Nanobody mutations against a Hyphomicrobiales toxin

The target is a toxin from Hyphomicrobiales, possibly just one domain of it: MDIRWSDEKNDLLKLKFGFGFERIIIALSDGKLLSDRHHVNEERYPHQRQLIIEIEAYAFVVPYVETEDGIFLKTFFPSRKATRDYLKGEAP

The starting nanobody (VHH), numbered sequentially rather than by an antibody scheme, is: QVQLQESGGGLVQAGGSLRLSCAASGSSISGLWAGWYRQAPGKQREFVAISHRRIKVYAGSVKGRFTISRDNAKNTVYLQMNSLEPEDTAVYYCNVLKDSTHYWGQGTQVTVSA

Backbone model:
């Protein structure tokens, strides 16, 4: 599988949100990829990028890094700004 | 900025195969998410497949029958469609995601007869 993550982090996300990275895979398979952009803090995270993914009409930011075989998902969180910019209003 | 040209559509009997091509110009697609959507008459455009480097993601309805691939030297994305069904009849659109913008081709018609 070319999309990977930490199982420990996934467990924490499931506790916090009720779902983990598997839901990101489902969203990709539903065509819900909105954007793939540089991490906003390039100084601290020069090798990280962000997927913007729609889940149930809300935008989630998914920081990730490229790997030899694919991508590694670091975390995810909902974003009011991304929801406004990509789903409820004009693109940024 | 990115121009996309699809080709390879046509009329085919159920159970047959087609290979779609999408030639990109104006920008390299290497390292970009690129893929395929489709739209049947009276329906909304729906996701088919997308790729990024070695990553390939498919809609459930086409998984196992369709294969997305790319040739970065030719700046081209392909969709191999096997075991075609009448429900696959649609206009197929190429898509490339660059700088938070989805770019689209004009589409190529695929018609699958019973």
């Amino acid at each position: 599988m070319d999309i990977r993550w930490s199982d420990e982090k996934n467990d924490l996300l499931k506790l916090k949100f009720g779902f983990g990275f598997e839901r990101i895979i489902i969203a990709l398979s539903d065509g819900k990829l909105l954007s793939d952009r540089h991490h906003v803090n390039e100084e601290r995270y020069p090798h990280q990028r962000q997927l913007i993914i729609e889940i149930e009409a809300y935008a989630f930011v998914v920081p990730y890094v490229e790997t030899e075989d694919g991508i590694f998902l670091k975390t995810f969180f909902p974003s009011r700004k991304a929801t406004r910019d990509y789903l409820k209003g004009e693109a940024p | 900025q990115v121009q996309l040209q699809e080709s390879g559509g046509g009329l085919v009997q159920a159970g047959g195969s087609l290979r779609l091509s999408c030639a990109a110009s104006g920008s390299s697609i290497s390292g970009l998410w690129a893929g395929w959507y489709r739209q049947a008459p009276g329906k909304q455009r729906e996701f088919v497949a997308i790729s990024h480097r070695r990553i390939k993601v498919y809609a459930g309805s086409v998984k196992g029958r369709f294969t997305i691939s790319r040739d970065n030297a030719k700046n081209t994305v392909y969709l191999q469609m096997n075991s075609l069904e009448p429900e696959d009849t649609a206009v197929y659109y190429c898509n490339v995601l660059k700088d938070s913008t989805h770019y689209w081709g004009q589409g190529t018609q695929v018609t699958v007869s019973a």

Every structure here is computed, and every verdict on binding comes from a prediction about the interface, not from a measurement.

Scoring the first candidate, R53L/I55P, suggests poorer binding than the starting design, which is the initial baseline. In the binder's CDR2, Leu53 still touches target Glu66 but cannot form the salt bridge that Arg53 makes. Pro55 keeps the contacts of Ile55 with target Asp2, Ile3 and Gly70 but loses Ile71. Binder Trp33 picks up Ile71 and binder Arg54 pairs with Asp2, apparently without making up the difference.

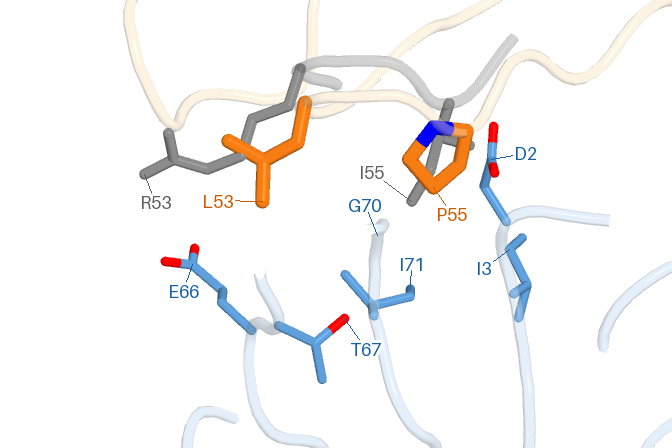
R53L and I55P near target Asp2, Ile3, Glu66 and Ile71, with old side chains in gray, new ones in orange and target residues in blue. Dashes in these pictures mark polar contacts in a single prediction; the text counts only contacts that most of the models share.

The predicted outcome of Y58R/L97N for engagement of the target is a large loss. The candidate cannot be placed reliably on the toxin. In the baseline, CDR2 Tyr58 only grazes target Ser29, while CDR3 Leu97 rests against target Leu33 and Ser35. Putting a polar amide on that partly hydrophobic surface is the likelier cause, though the two mutations are not separated.

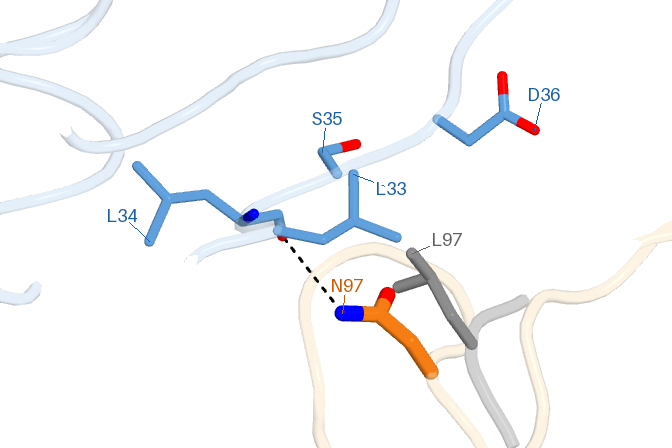
L97N beside target Leu33, Leu34, Ser35 and Asp36.

Binding-wise, the R54Q/Y58F variant is predicted to be essentially unchanged. Binder Gln54 gives up the salt bridge from Arg54 to target Asp69 and only brushes Asp2 and Asp69, while Phe58 stays as marginal to target Ser29 as the tyrosine. That salt bridge therefore seems dispensable, and the baseline stands.

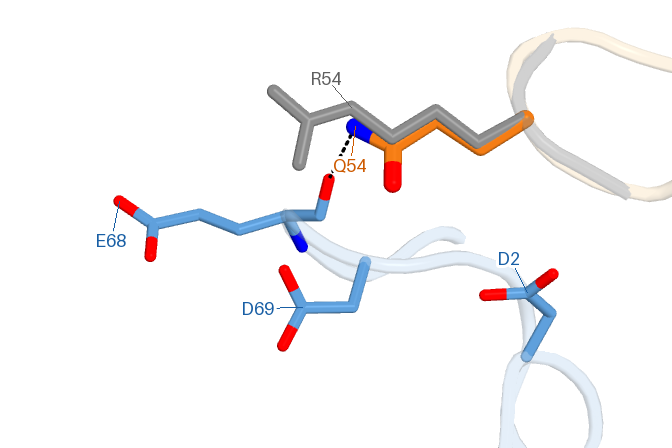
R54Q near target Asp2, Glu68 and Asp69.

The computed binding outcome for I55R, compared with the baseline, is a heavy loss. No dependable complex emerges. Binder Ile55 normally sits among target Asp2, Ile3, Gly70 and Ile71, and a long, charged side chain probably cannot replace its compact hydrophobic fit, even with acidic residues nearby.

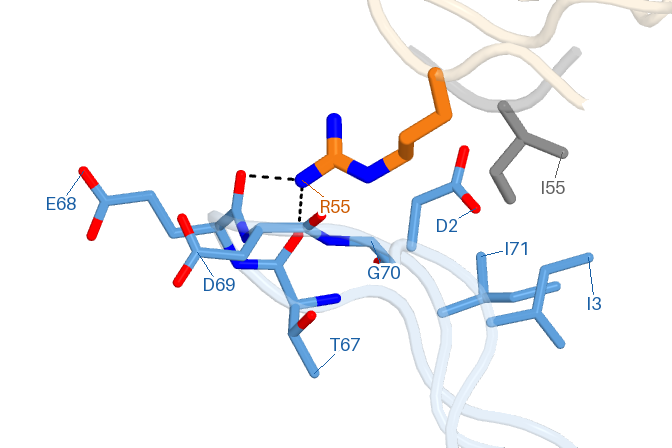
I55R among target Asp2, Ile3 and the stretch from Thr67 to Ile71.

Scoring D99E suggests better binding. Asp99 in CDR3 has no stable contact in the starting model. Glu99 forms a salt bridge with target Arg49, and its backbone hydrogen-bonds to target Ser35 and to the backbone of Asp36. The gain plausibly comes from CDR3 settling against this target strand with a complementary charge alongside. This candidate becomes the baseline.

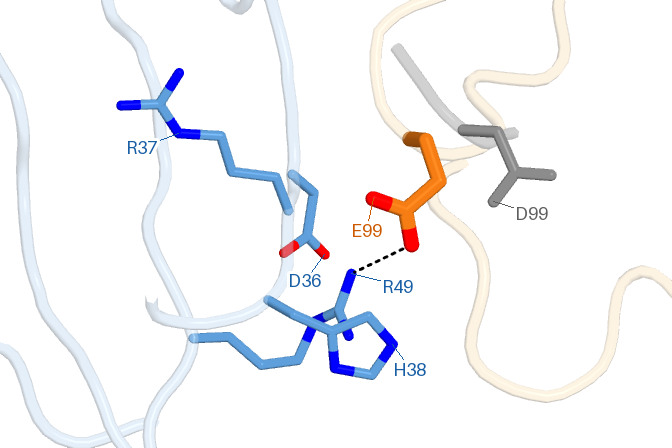
D99E near target Asp36, Arg37, His38 and Arg49.

For engagement of the target, I55N/E99H is predicted to be a large loss. Binder Asn55 hydrogen-bonds to the backbone of target Asp2 and Ile3 but leaves Gly70 and Ile71. His99 retains the backbone bonds to the target strand and drops the Arg49 salt bridge. Both losses may contribute, and the new hydrogen bonds do not appear to compensate.

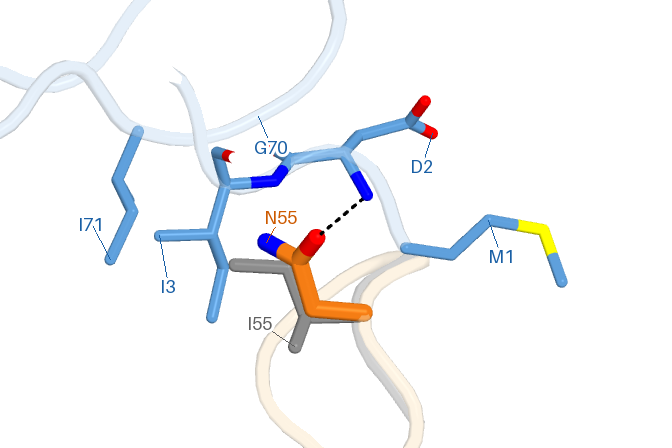
I55N near target Asp2, Ile3, Gly70 and Ile71.

Binding-wise, the R54I/S100N variant is modelled as impaired. Binder Ile54 lies against target Asp2 and Asp69 in place of the salt bridge. In CDR3, Asn100 keeps the hydrogen bonds of Ser100 to target Ser35 and Tyr86 and adds contact with Pro92. Since the bridge seemed dispensable earlier, the contacts offer no clear explanation, though a hydrophobic side chain between acids may be unfavorable.

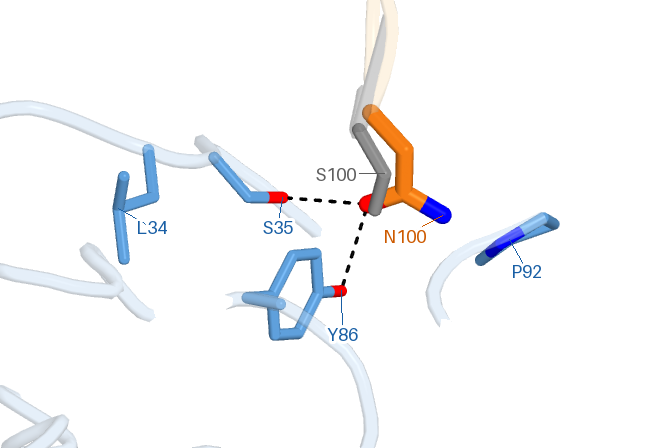
S100N near target Ser35, Tyr86 and Pro92.

Against the baseline, the predicted binding outcome for Y58G/L97F is a severe loss. The model finds no convincing bound arrangement. Binder Leu97 fits against target Leu33, Leu34 and Ser35, where a phenyl ring may be too bulky. Glycine at binder position 58 removes little target contact but could loosen the nanobody's own structure.

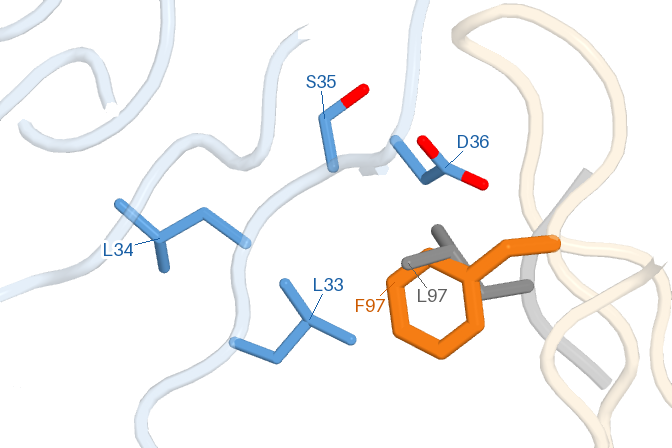
L97F beside target Leu33, Leu34, Ser35 and Asp36.

Scoring E99I suggests poorer binding. Binder Ile99 preserves the backbone hydrogen bonds to target Ser35 and Asp36 but has no charge to offer Arg49. Because this mutation is made alone, it is good evidence that the acidic side chain contributes something beyond the backbone pairing.

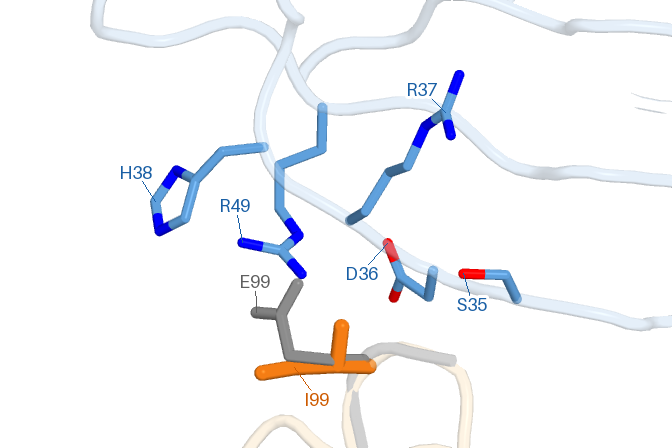
E99I near target Ser35, Asp36 and Arg49.

The expected outcome of I55T/A59V for target engagement is a loss. Binder Thr55 stays against target Asp2 and Ile3 and hydrogen-bonds to the Asp2 backbone, but no longer reaches Gly70 or Ile71. Val59 in CDR2, like the alanine, hardly meets target Ser29, and binder His52 gains some packing against Glu66. Reduced hydrophobic coverage at position 55 is the more likely cause.

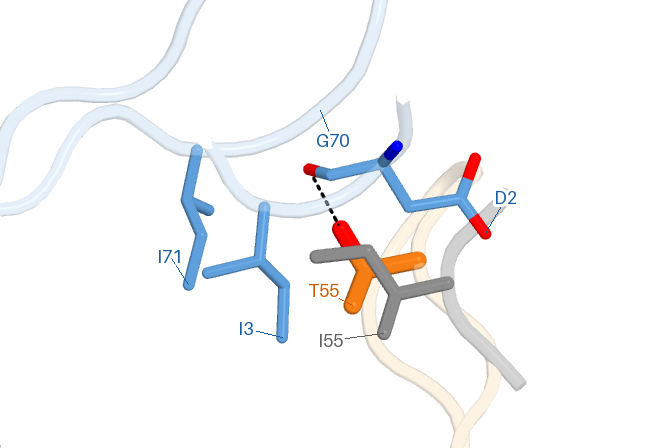
I55T near target Asp2, Ile3, Gly70 and Ile71.

In binding terms, the L97E/E99R variant is predicted to be badly impaired. Its placement on the target is unreliable. Binder Glu97 would bring a charge to the leucine's site by target Leu33 and Leu34, and Arg99 would face target Arg49 with a like charge. Either could be enough to disrupt CDR3.

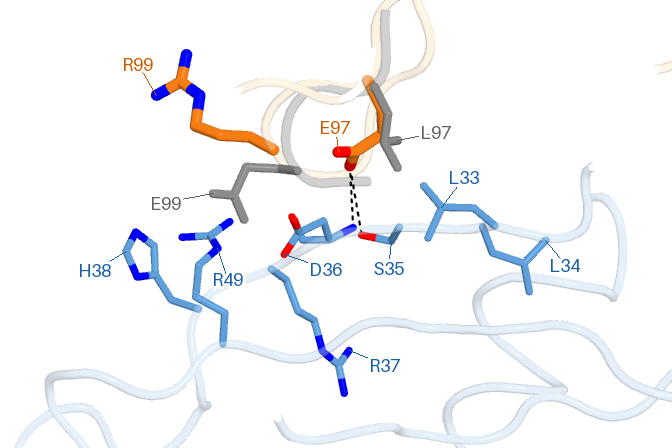
L97E and E99R along target Leu33 to His38, with Arg49.

The computed binding outcome for H52F/T101V, relative to the baseline, is a wash. In CDR2, Phe52 exchanges the histidine's hydrogen bond to target Glu66 for packing against Glu66 and Ile71, apparently an even trade. CDR3 position 101 has no lasting target contact as either threonine or valine. Neither mutation is kept.

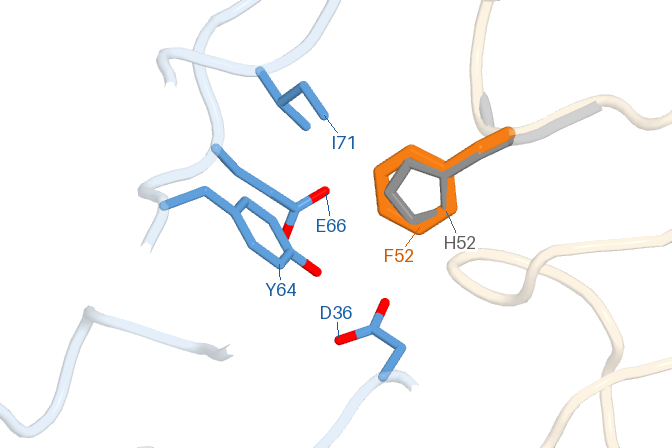
H52F near target Tyr64, Glu66 and Ile71.

Scoring R54K/V57L suggests better binding. Binder Lys54 maintains the salt bridge to target Asp69. In CDR2, Val57 touches Leu28 and Ser29 of a target helix, whereas Leu57 centers on Leu28 in this model, and CDR1 Trp33 now contacts Leu28 too. A snugger hydrophobic cluster is a reasonable explanation, although neither mutation is tested alone. Both enter the baseline.

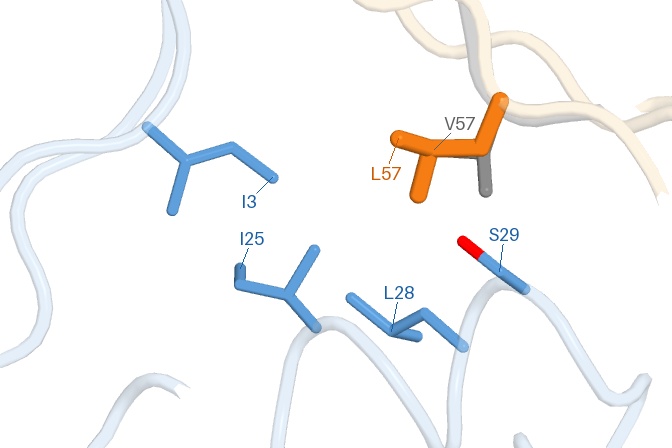
V57L near target Ile3, Ile25, Leu28 and Ser29.

The predicted outcome of R53K/S100D for engagement of the target is an improvement. Binder Lys53 keeps the Glu66 salt bridge, adds a hydrogen bond to the backbone of target Thr67 and lies against Asp69 and Gly70. Neighboring Lys54 gains packing and a backbone-to-backbone hydrogen bond with Asp69. Binder Asp100 repeats the serine's contacts with target Ser35 and Tyr86. The closer fit to the acidic loop may explain the gain, but the credit cannot be divided. Both mutations join the baseline.

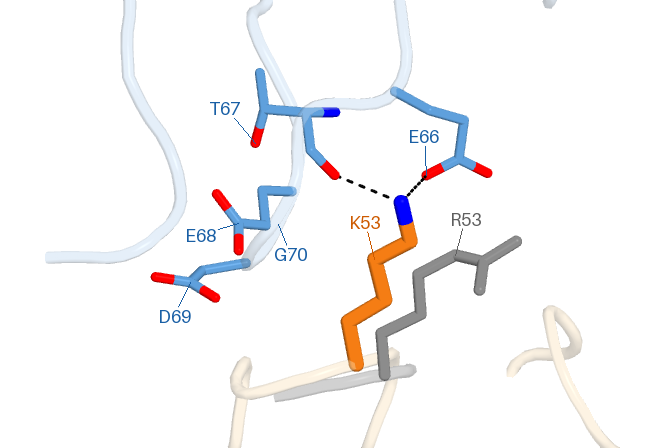
R53K beside the target stretch from Glu66 to Gly70.

Binding-wise, the G31A/Y58F variant is expected to be about unchanged. CDR1 position 31 makes no persistent target contact before or after, and binder Phe58 again only skims target Ser29. Conservative changes at the rim seem to matter little, and the baseline stays.

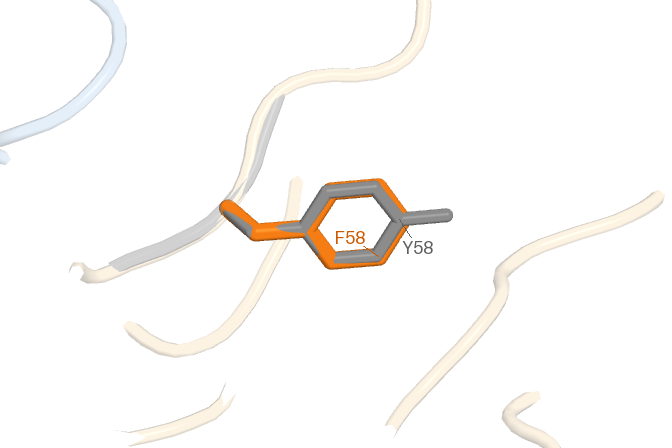
Y58F, with no target residue close enough to be drawn.

With the baseline as the comparison, the modelled binding outcome for L57F/L97T is a large loss. Binder Leu57 contacts target Leu28 and Ser29 in the baseline, and Phe57 extends this to Ile3 and Ile25. Thr97, however, keeps only Ser35, losing target Leu33 and Leu34. Binder Glu99 and His102 add hydrogen bonds to the backbone of target His38 and Leu34, respectively. Lost packing at 97, crowding at 57 or both may outweigh these additions.

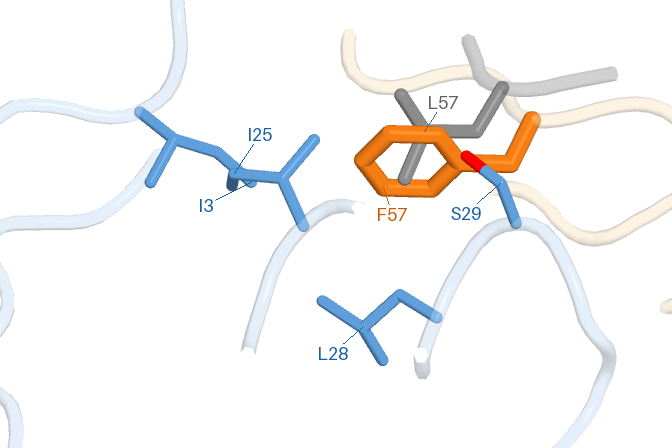
L57F near target Ile3, Ile25, Leu28 and Ser29.

Scoring L57Y/H102M suggests much poorer binding. Binder Tyr57 reaches the same wider patch as phenylalanine, while Met102 in CDR3 loses the histidine's hydrogen bond to the backbone of target Leu33 and scarcely touches it. The missing bond may matter, as may the ring's bulk, but both aromatic substitutions at 57 come with a second mutation, so the cause remains open.

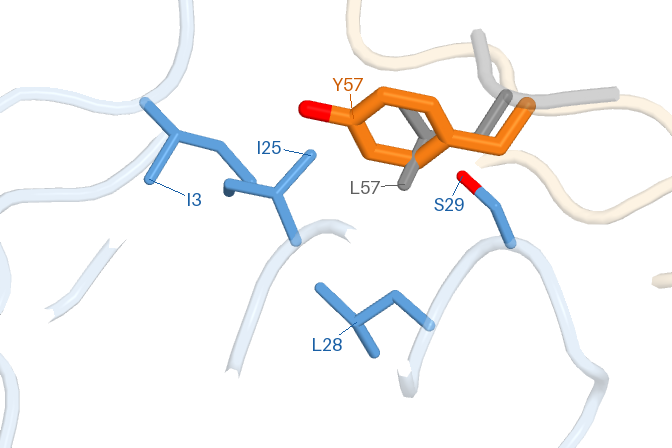
L57Y near target Ile3, Ile25, Leu28 and Ser29.

The predicted outcome of E99D for target engagement is no real change. Binder Asp99 now makes the same backbone bonds to target Ser35 and Asp36, and the same Arg49 salt bridge, as Glu99. In this background, charge appears to matter more than length. The contacts do not explain why aspartate fails to engage in the starting design. The baseline retains Glu99.

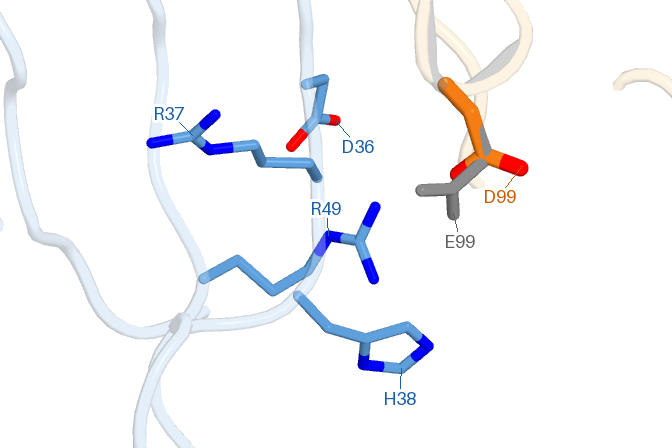
E99D near target Asp36, Arg37, His38 and Arg49.

For binding, the L57D/D100Q variant is computed to be strongly impaired. Binder Asp57 hydrogen-bonds to target Ser29 but abandons Leu28, as does Trp33. Gln100 keeps a hydrogen bond to target Tyr86 and touches Arg37, but loses Ser35. The rest of CDR3 rearranges its contacts: Glu99 also loses its bond to target Ser35, Leu97 trades Leu34 for Asp36, and His102 bonds to the Leu34 backbone. Disturbing both the hydrophobic cluster and the strand contacts probably accounts for the result.

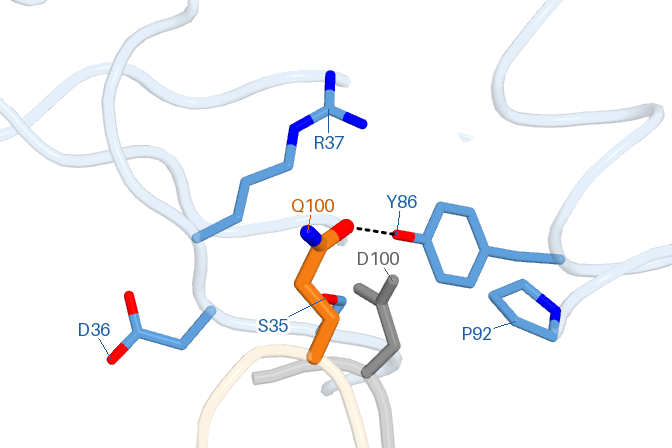
D100Q near target Ser35, Arg37 and Tyr86.

The best design overall carries R53K/R54K/V57L/D99E/S100D. It has a confidently modelled interface and is predicted to bind far better than the start: QVQLQESGGGLVQAGGSLRLSCAASGSSISGLWAGWYRQAPGKQREFVAISHKKIKLYAGSVKGRFTISRDNAKNTVYLQMNSLEPEDTAVYYCNVLKEDTHYWGQGTQVTVSA

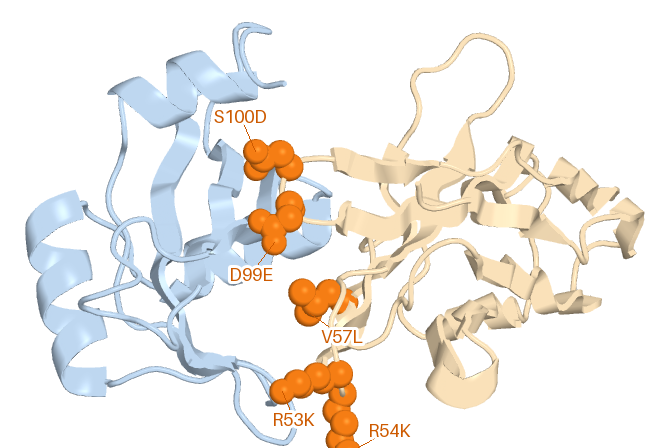
The whole final complex, with the target in pale blue, the binder in pale orange and the side chains that differ from the start as orange spheres.

The predictions favor medium-sized aliphatic side chains at the binder's hydrophobic contacts: Ile55 against target Ile3 and Ile71, Leu57 against Leu28, and Leu97 against Leu33 and Leu34. Binder Trp33, spanning target Leu28, Leu33, Asp36, Leu51 and Ile71, and framework Phe47, over Ser29 to Gly31, also carry the interface, though neither is varied.

Around these, the models prefer complementary charge and hydrogen bonding. Binder Lys53 and Lys54 suit the acidic Glu66 to Asp69 stretch, although the bridge from 54 seems optional. Position 99 favors an acid facing target Arg49, position 100 a short polar side chain such as aspartate for Ser35 and Tyr86, and His102 supplies a bond to the Leu33 backbone. Positions 31, 52, 58 and 101 tolerate the mild substitutions tried in otherwise neutral pairs.

The predictions argue against removing the acid at 99, and against polar or charged residues at 55, 57 and 97, proline at 55, or aromatic rings at 57 and 97, with the caveat that most of this evidence comes from paired mutations. Extra hydrogen bonds or a wider footprint do not rescue any candidate that gives up hydrophobic packing at these sites.